# Variants of a helical minibinder for a TonB C-terminal domain

The target is the C-terminal domain of a Gram-negative bacterial TonB protein from Algoriphagus.

Target sequence: MTSCSNSGSSGSEEVFLLNQLDKQPEFEGGYEQFILYISEEVKKAPEGTFDGIEDKVFIDFIIDKEGSVSHVSLKNPLPSGAAKELKSILEKCPAWAPGQMNGKPVASFQTLPIKF

Starting binder sequence: SLRKRLERLIEETVNIFKRLLNENVKSERKRQSVVDNLIKQAGYLLFVFPDDEKGLKEFLEYKIEKLKEHIEIAKSQ

Predicted starting complex, target first:
């Protein structure tokens, strides 16, 4: 006699849109602290990595329900070395407070400008 | 003054956001969440970059484009 138990496949996480959230995701200490984090990590990059980048860079990314950053998309072209380093910095940042729907944390999209 | 002109740009964008949200999003909580987020981000940019009219315009236009895109995606769900 064999017992059957259906283990569900790992469910895909639904990513909520800007206009679908009751509360937007938030970095601890706000936008100022996020920019400070970016600034400090940029200083740690190999010398010259971000030289000559004058314009703001718009970034789109996902913040999951645990607050981790993923799926980073840079809307402005950057040299490949700078793009790679910036994506790494963003993916390693401290956890955000996630967006919320009905008091529950959810994955959501975020868009921000940054300047070096 | 430049500062008043920049503040007016933000106010105009907030009004555009409110119109788009009122037309497409029923929940006041969700609408206010989006508006508050825009105000926080724009206010920070105005504080940090008080002389960058071009940069603020580009940011505000990008935010409008993203809101419209997300509204359209949500309609297809």
């Amino acid at each position: 006699m064999t017992s059957c138990s259906n283990s569900g496949s790992s469910g895909s996480e639904e990513v909520f849109l800007l206009n679908q959230l009751d509360k937007q995701p938030e970095f601890e200490g706000g936008y100022e602290q996020f920019i400070l984090y970016i600034s400090e990590e940029v200083k740690k990059a190999p010398e010259g990595t971000f030289d000559g980048i004058e314009d703001k860079v718009f970034i789109d990314f996902i913040i999951d329900k645990e607050g981790s950053v993923s799926h980073v998309s840079l809307k402005n072209p950057l040299p490949s070395g700078a793009a790679k380093e910036l994506k790494s910095i963003l993916e390693k940042c401290p956890a955000w407070a996630p967006g919320q729907m009905n008091g529950k944390p959810v994955a959501s999209f975020q868009t921000l400008p940054i300047k070096f | 003054s430049l500062r008043k002109r920049l503040e007016r740009l933000i106010e105009e964008t907030v009004n555009i956001f409110k119109r788009l949200l009122n037309e497409n999003v029923k929940s006041e909580r969700k609408r206010q969440s989006v508006v508050d987020n825009l105000i926080k981000q724009a206010g920070y940019l105005l504080f940090v970059f008080p002389d960058d009219e071009k940069g603020l315009k580009e940011f505000l236009e990008y935010k409008i484009e993203k809101l419209k895109e997300h509204i359209e995606i949500a309609k297809s769900q």

Everything said here about binding, the structures as well as the outcomes, comes from computational prediction and not from measurement.

## A74S

The first swap is at Ala74 in the binder's third helix. In the starting design, which serves as the first reference, this small nonpolar residue only grazes the target's Leu17, Asn19 and Gln20.

Consequence of A74S: predicted to strengthen binding. The swap is carried forward, so the reference now has Ser74.

In the model, Ser74 forms a hydrogen bond with the target's Asn19. A likely reason for the gain is that serine adds a polar group facing a polar residue, at almost no cost in size.

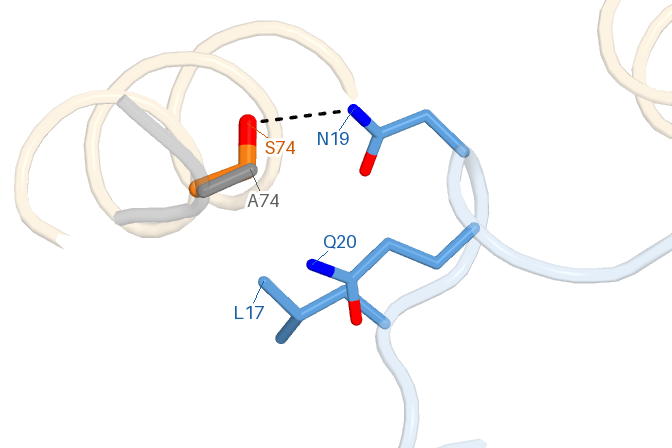
Close-up of A74S, with the old side chain in gray, the new one in orange and the target's Leu17, Asn19 and Gln20 in blue. In every panel, a dashed line is a polar contact in that particular model; the text follows the consensus of the predictions, so the two can differ.

## S33M

Ser33 sits in the binder's second helix, where it hydrogen-bonds to the target's Gln24. This variant replaces it with methionine, which is longer and nonpolar.

Record: substitution S33M; against the reference, it is predicted to underperform by a wide margin. Ser33 stays.

Met33 now lies against the target's Asp22 and Lys23, and the hydrogen bond to Gln24 is gone. Nearby, the binder's Arg29 loses its contact with Asp22, and Val34 loses its contact with Leu18. The probable problem is a greasy side chain placed among charged and polar target residues.

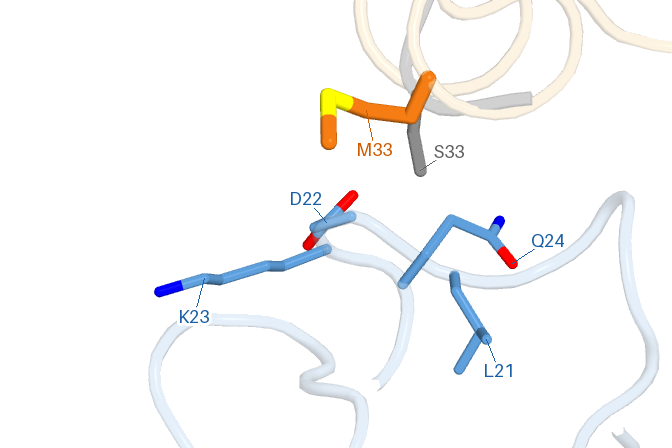
Close-up of S33M beside the target's Leu21, Asp22, Lys23 and Gln24.

## I71W

Ile71, in the third helix, rests against the target's Asn19. The swap brings in tryptophan, the largest side chain available.

Our model estimates that I71W diminishes binding, and the reference is unchanged.

Despite its size, Trp71 touches Asn19 only lightly. The binder's Val25 also loses contact with Asn19, and Lys30 loses its salt bridge with the target's Asp22. It may be that the indole is too bulky for this spot and disturbs its surroundings.

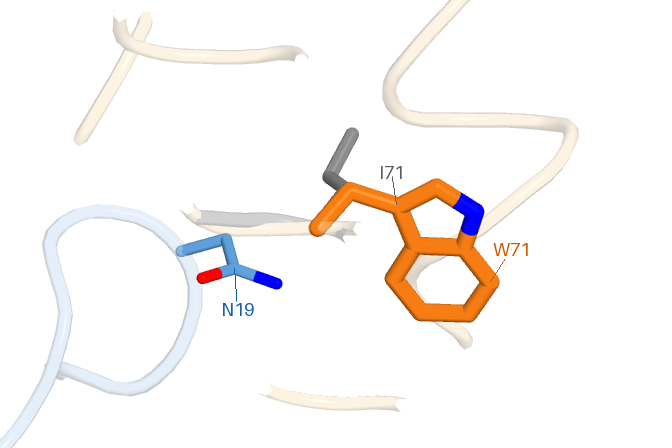
Close-up of I71W next to the target's Asn19.

## L45S, Y62Q, Q77Y

Three swaps come together here. Leu45 in the second helix contacts the target's Pro113. Tyr62 in the third helix lies against the target's Phe58, Lys75 and Thr111 and hydrogen-bonds to Asp60. Gln77, at the binder's C-terminal end, hydrogen-bonds to the target's Gln20.

Consequence of L45S, Y62Q and Q77Y: predicted to weaken binding. None of the three is kept.

Ser45 and Tyr77 have no lasting contact with the target, and Gln62 keeps only Phe58. The binder's Tyr44 picks up contacts with Leu112 and Pro113, but these evidently do not compensate. Lost nonpolar and aromatic surface is a plausible cause, though the trio cannot show which swap matters most.

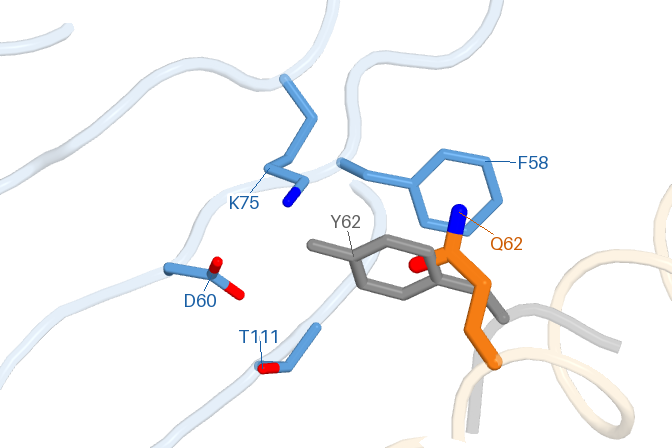
Close-up of Y62Q with the target's Phe58, Asp60, Lys75 and Thr111.

## S33N

Ser33 is changed again, this time to asparagine, which stays polar but is larger. The residue it replaces hydrogen-bonds to the target's Gln24.

Record: substitution S33N; against the reference, it is predicted to underperform. Ser33 stays.

Asn33 does find partners: its side chain hydrogen-bonds to the backbone of the target's Leu21 and touches Lys23 and Gln24. Yet the binder's Lys30 loses its salt bridge with Asp22 and its contact with Leu21, and Val34 lets go of Leu18. Since a polar replacement also falls short, side-chain size probably matters here as well as polarity.

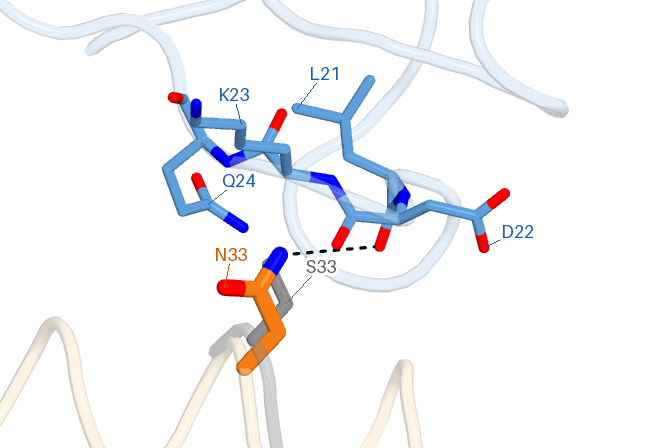
Close-up of S33N beside the target's Leu21, Asp22, Lys23 and Gln24.

## S33N, N37S, S74A

This variant repeats S33N and adds two swaps. Asn37, one turn further along the second helix, rests against the target's Gln24 and becomes serine. Ser74, hydrogen-bonded to the target's Asn19, returns to alanine.

Our model estimates that the set diminishes binding severely, so the reference keeps Ser33, Asn37 and Ser74.

Asn33 now hydrogen-bonds to the backbone of the target's Asp22, Ser37 still touches Gln24, and Ala74 makes only light contact. The binder's Lys30 again loses its salt bridge with Asp22. S33N alone and the absence of Ser74 are each predicted to be unfavorable, which fits the result, but the share due to N37S cannot be separated.

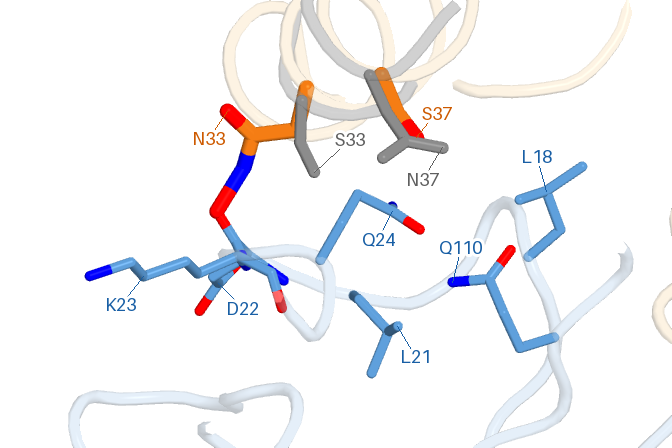
Close-up of S33N and N37S with the target's Leu18, Leu21, Asp22, Lys23, Gln24 and Gln110.

## L67I

Leu67 in the third helix contacts the target's Leu18. Isoleucine has the same size and greasiness, with its branch moved closer to the backbone.

Consequence of L67I: binding is predicted to be preserved, with no clear change. The reference keeps Leu67.

Ile67 only brushes the target's Leu18 and Asn19, and the binder's Val25 and Val34 each lose a contact. Against that, Lys66 gains contact with the target's Phe109. The near-tie probably reflects how alike the two side chains are.

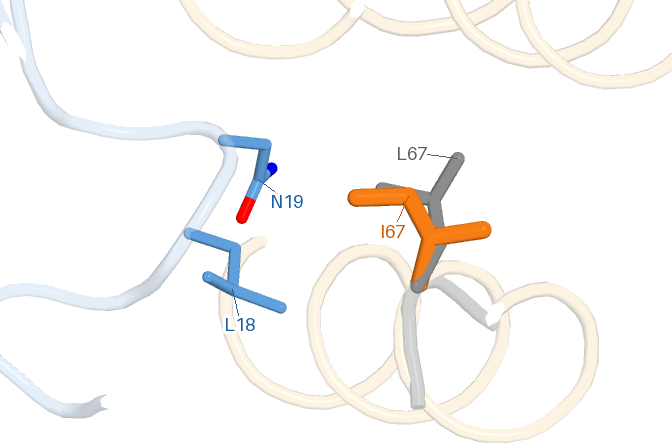
Close-up of L67I near the target's Leu18 and Asn19.

## E58K

Glu58, near the start of the third helix, lies against the target's Phe58. The swap to lysine reverses its charge.

Record: substitution E58K; against the reference, it is predicted to match. It is not carried forward.

Lys58 rests against the same phenylalanine. The contact is with an uncharged ring, which may be why the sign of the charge matters little.

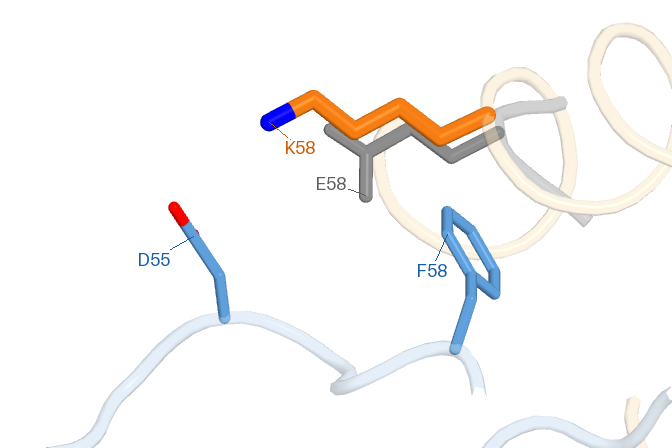
Close-up of E58K with the target's Asp55 and Phe58.

## K40R, K66H, Q77P

Lys40 in the second helix forms a salt bridge with the target's Glu26, and Lys66 in the third helix forms one with Asp60. Gln77 hydrogen-bonds to the target's Gln20. They become arginine, histidine and proline.

Our model estimates that the combination diminishes binding. All three original residues remain.

Arg40 preserves the salt bridge with Glu26. His66 gives up Asp60 and rests against the target's Thr111, while Pro77 makes no lasting contact. The loss of a charge pair and of a hydrogen bond offers a reasonable explanation, but the two are not isolated from each other.

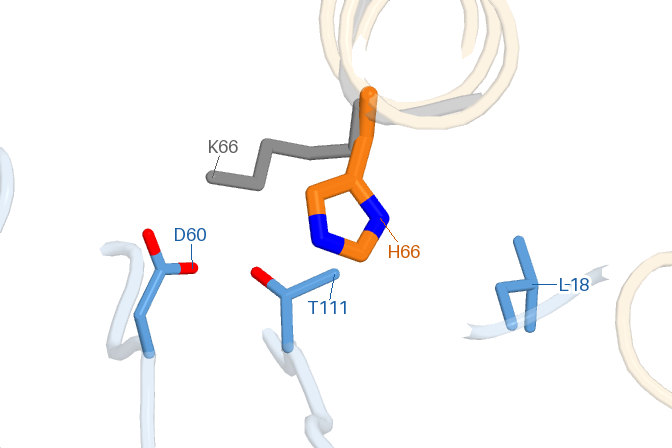
Close-up of K66H with the target's Leu18, Asp60 and Thr111.

## R29E, G55S, E58S

Arg29 in the second helix lies against the target's Asp22, its opposite in charge. Gly55, at the start of the third helix, grazes the target's Lys56, and Glu58 contacts the target's Phe58. The swaps put an acid at 29 and serines at 55 and 58.

Consequence of R29E, G55S and E58S: predicted to strengthen binding by a large margin. All three are carried forward alongside Ser74.

Glu29 still touches Asp22, now with like charges close together, and Ser58 still touches Phe58. Ser55 makes only light contact with Phe58. The binder's Tyr44 gains contact with the target's Phe34 and Pro113 and a hydrogen bond to the backbone of Pro113, while Lys30, Val34 and Gln41 each lose a contact. The charge clash at Asp22 would suggest the opposite outcome, so the contacts do not explain the gain, and no single swap can be credited.

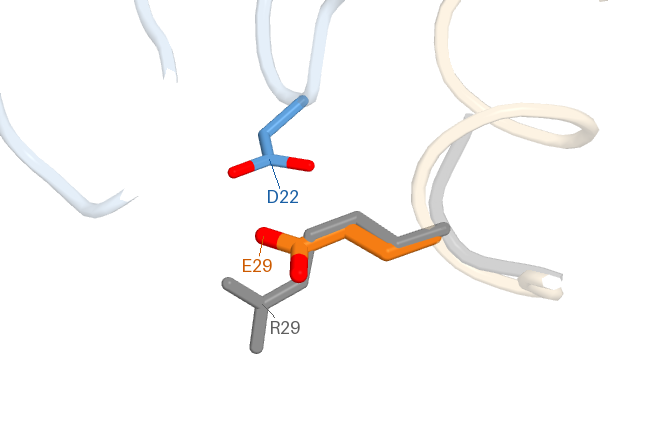
Close-up of R29E facing the target's Asp22.

## F59W

Phe59 in the third helix sits against the target's Phe58, Leu112 and Pro113. Tryptophan keeps the aromatic character and adds surface.

Record: substitution F59W; against the reference, it is predicted to outperform. Trp59 joins the reference.

Trp59 holds all three earlier contacts and adds the target's Thr111. Elsewhere there are both gains and losses: Val25 leaves Asn19, for example, while the backbone of the binder's Phe47 gains a hydrogen bond to Lys115. The likeliest benefit is the larger aromatic surface against a mostly nonpolar patch.

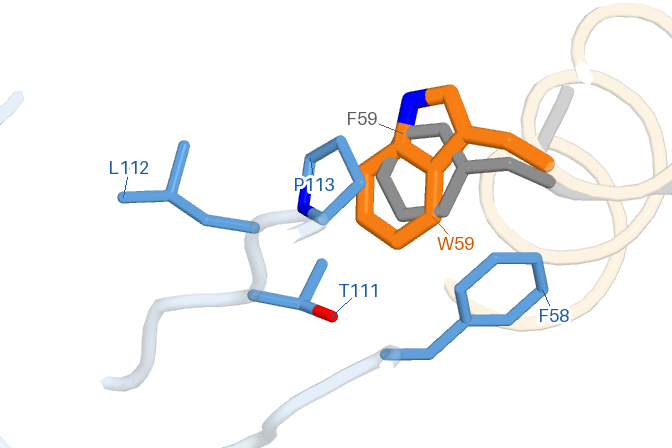
Close-up of F59W against the target's Phe58, Thr111, Leu112 and Pro113.

## V34N, V48D, S55W

Val34 in the second helix lightly touches the target's Leu18, Asn19 and Gln24. Val48, at the end of that helix, contacts Lys56, Pro113 and Lys115. Ser55 barely reaches the target's Phe58. They become asparagine, aspartate and tryptophan.

Our model estimates that this set diminishes binding drastically, and none of it is kept.

The binder shifts its predicted position on the target. Asp48 loses all steady contact, while Trp55 lands on Lys56 and Pro113. Ser33 and Gln41 lose hydrogen bonds to the target. Replacing a nonpolar residue with a charged one beside Pro113 may contribute, but the swaps are not separated.

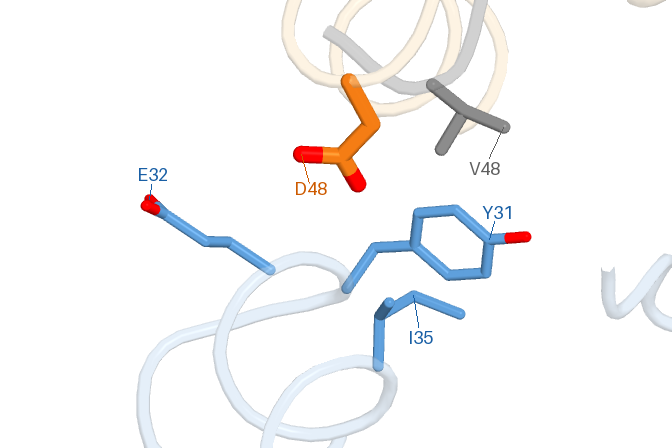
Close-up of V48D near the target's Tyr31, Glu32 and Ile35, with the old binder laid onto the new pose.

## F49V

Phe49, in the loop after the second helix, rests on the target's Lys56 and Pro113. Valine is much smaller and has no ring.

Consequence of F49V: predicted to weaken binding greatly. Phe49 stays.

Val49 touches only the target's Lys115. Farther away, Lys30 loses its salt bridge with Asp22 and Ser33 loses its hydrogen bonds to Leu21 and Gln24, although Asp52 gains a salt bridge with Lys115. The missing aromatic bulk is the likely source of the trouble.

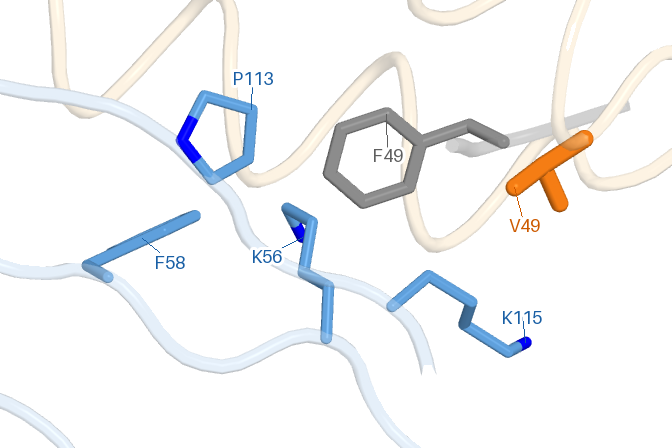
Close-up of F49V with the target's Lys56, Phe58, Pro113 and Lys115.

## V34Q

Val34 is tested alone, with glutamine replacing its light touch on the target's Leu18, Asn19 and Gln24.

Record: substitution V34Q; against the reference, it is predicted to match. Val34 stays.

Gln34 hydrogen-bonds to the backbone of Leu18 and to Gln24, but the backbone hydrogen bond from the binder's Phe47 to Lys115 disappears. The new polar contacts perhaps only offset what is lost.

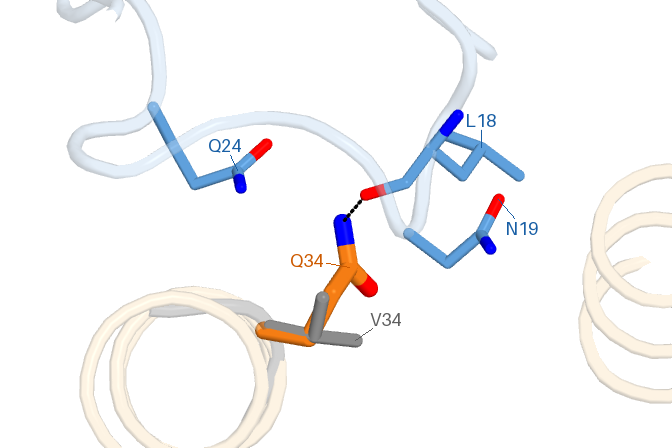
Close-up of V34Q with the target's Leu18, Asn19 and Gln24.

## V34A

The same valine, with the same light contacts, is now trimmed to alanine.

Our model estimates that V34A does not appreciably change binding, and the reference is retained.

Ala34 still grazes the target's Leu18 and Gln24. With both a longer polar residue and a shorter nonpolar one matching valine, this position probably contributes little.

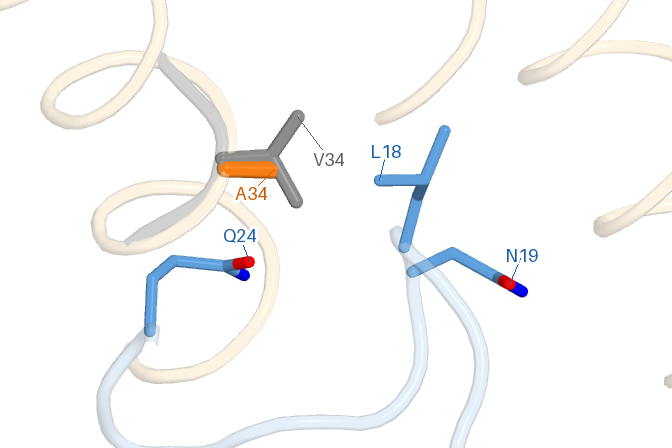
Close-up of V34A with the target's Leu18, Asn19 and Gln24.

## V25I, F49V, K63Y

Val25, in the loop before the second helix, skims the target's Asn19. Phe49 rests on Lys56 and Pro113, and Lys63 in the third helix lightly touches Thr111. They become isoleucine, valine and tyrosine.

Consequence of V25I, F49V and K63Y: predicted to weaken binding greatly. The reference is unchanged.

The model no longer places the binder reliably, so its new contacts cannot be read. F49V is predicted to be very costly by itself, which fits, but the effects of the other two remain unknown.

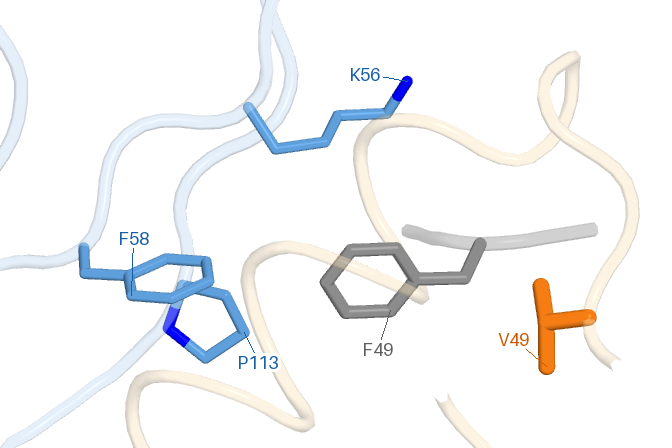
Close-up of F49V near the target's Lys56, Phe58 and Pro113, with the variant laid onto the earlier design's pose.

## K63R

Lys63 alone becomes arginine, another positively charged residue. The lysine makes only slight contact with the target's Thr111.

Record: substitution K63R; against the reference, it is predicted to match. Lys63 stays.

Arg63 reaches the target's Leu18 instead. With charge preserved and little contact to begin with, a small effect is unsurprising.

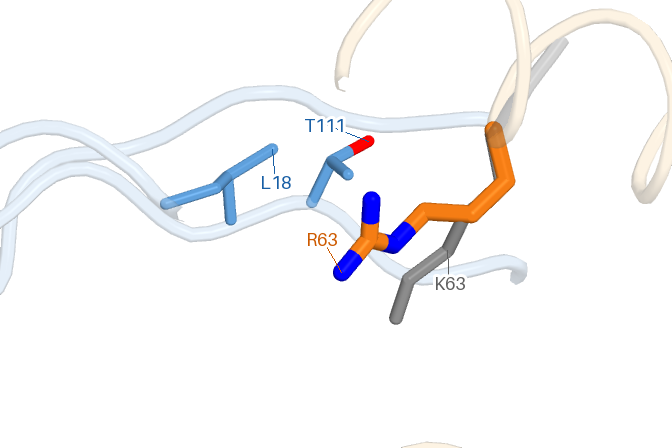
Close-up of K63R with the target's Leu18 and Thr111.

## Y44V

Tyr44 in the second helix contacts the target's Tyr31, Phe34, Ile35 and Pro113, and hydrogen-bonds to the backbone of Pro113. Valine has neither ring nor hydroxyl.

Our model estimates that Y44V diminishes binding. Tyr44 stays.

Val44 touches only the target's Tyr31 and Glu32. The binder's Gln41 also loses its hydrogen bond to Tyr31, and Phe47 loses its contacts with Lys115. The loss of aromatic surface and of a hydrogen bond probably outweighs a new salt bridge between Asp52 and Lys56.

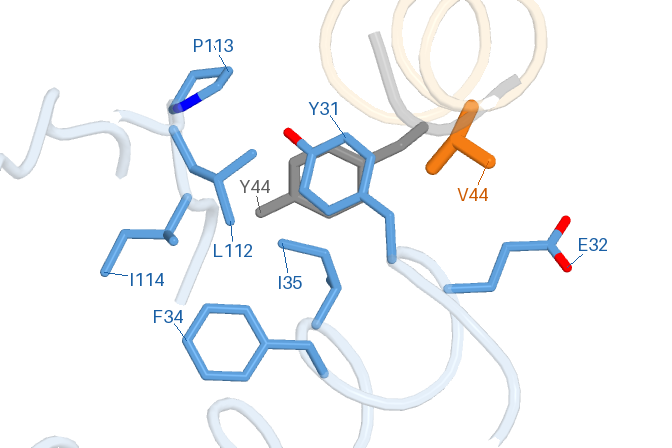
Close-up of Y44V with the target's Tyr31, Glu32, Phe34, Ile35, Leu112, Pro113 and Ile114.

## Y44L

Leucine now replaces Tyr44, whose contacts are those just described. It is longer than valine but still lacks ring and hydroxyl.

Consequence of Y44L: predicted to weaken binding. The reference keeps Tyr44.

Leu44 retains the target's Tyr31 and Ile35 but loses Phe34 and Pro113, including the hydrogen bond. Greasiness alone apparently does not replace what tyrosine offers.

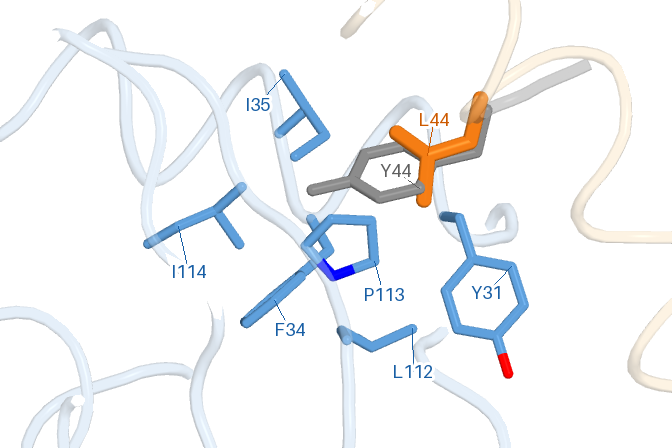
Close-up of Y44L with the target's Tyr31, Phe34, Ile35, Leu112, Pro113 and Ile114.

## The best design

The best design overall combines A74S, R29E, G55S, E58S and F59W. It is predicted to bind far better than the starting design.

Final binder sequence: SLRKRLERLIEETVNIFKRLLNENVKSEEKRQSVVDNLIKQAGYLLFVFPDDEKSLKSWLEYKIEKLKEHIEISKSQ

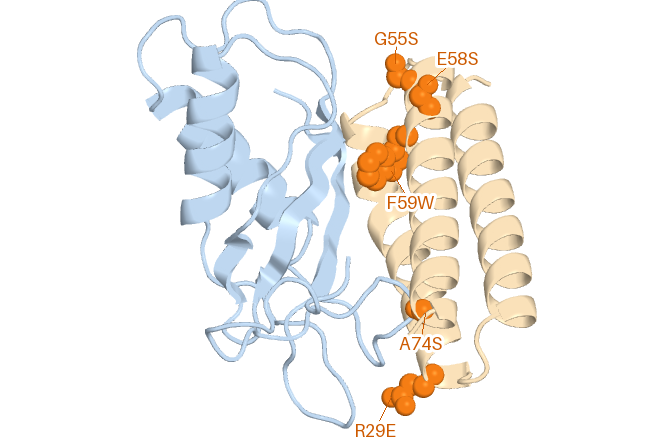
The whole final complex, with the target in pale blue, the binder in pale orange and the side chains that differ from the start as orange spheres.

## What this target wants from a binder

The predictions favor aromatic side chains against the target's nonpolar surface around Phe58, Leu112 and Pro113. Tryptophan is preferred to phenylalanine at 59, and phenylalanine to valine at 49. At 44, tyrosine is favored over both valine and leucine, so a nonpolar side chain alone is not enough there. Tyr62 and Leu45 look useful too, but they were changed only together.

Along the target's Leu17 to Glu26 stretch, the predictions favor small, polar residues at two binder positions: serine at 74 over alanine, and serine at 33 over methionine or asparagine. Lys30, Lys40 and Lys66 pair with target acids in the final model. Keeping those pairs seems prudent, though none was tested by itself. Glu29 belongs to a strongly favored set despite sitting near Asp22, so its own value is unsettled.

Positions 34, 58, 63 and 67 tolerate the single swaps tried there, and are places to adjust other properties with less predicted risk. What to avoid is clearer: shrinking the aromatics at 44 and 49, enlarging Ser33, or placing tryptophan at 71. A charge at 48 is also suspect, though it was seen only in combination.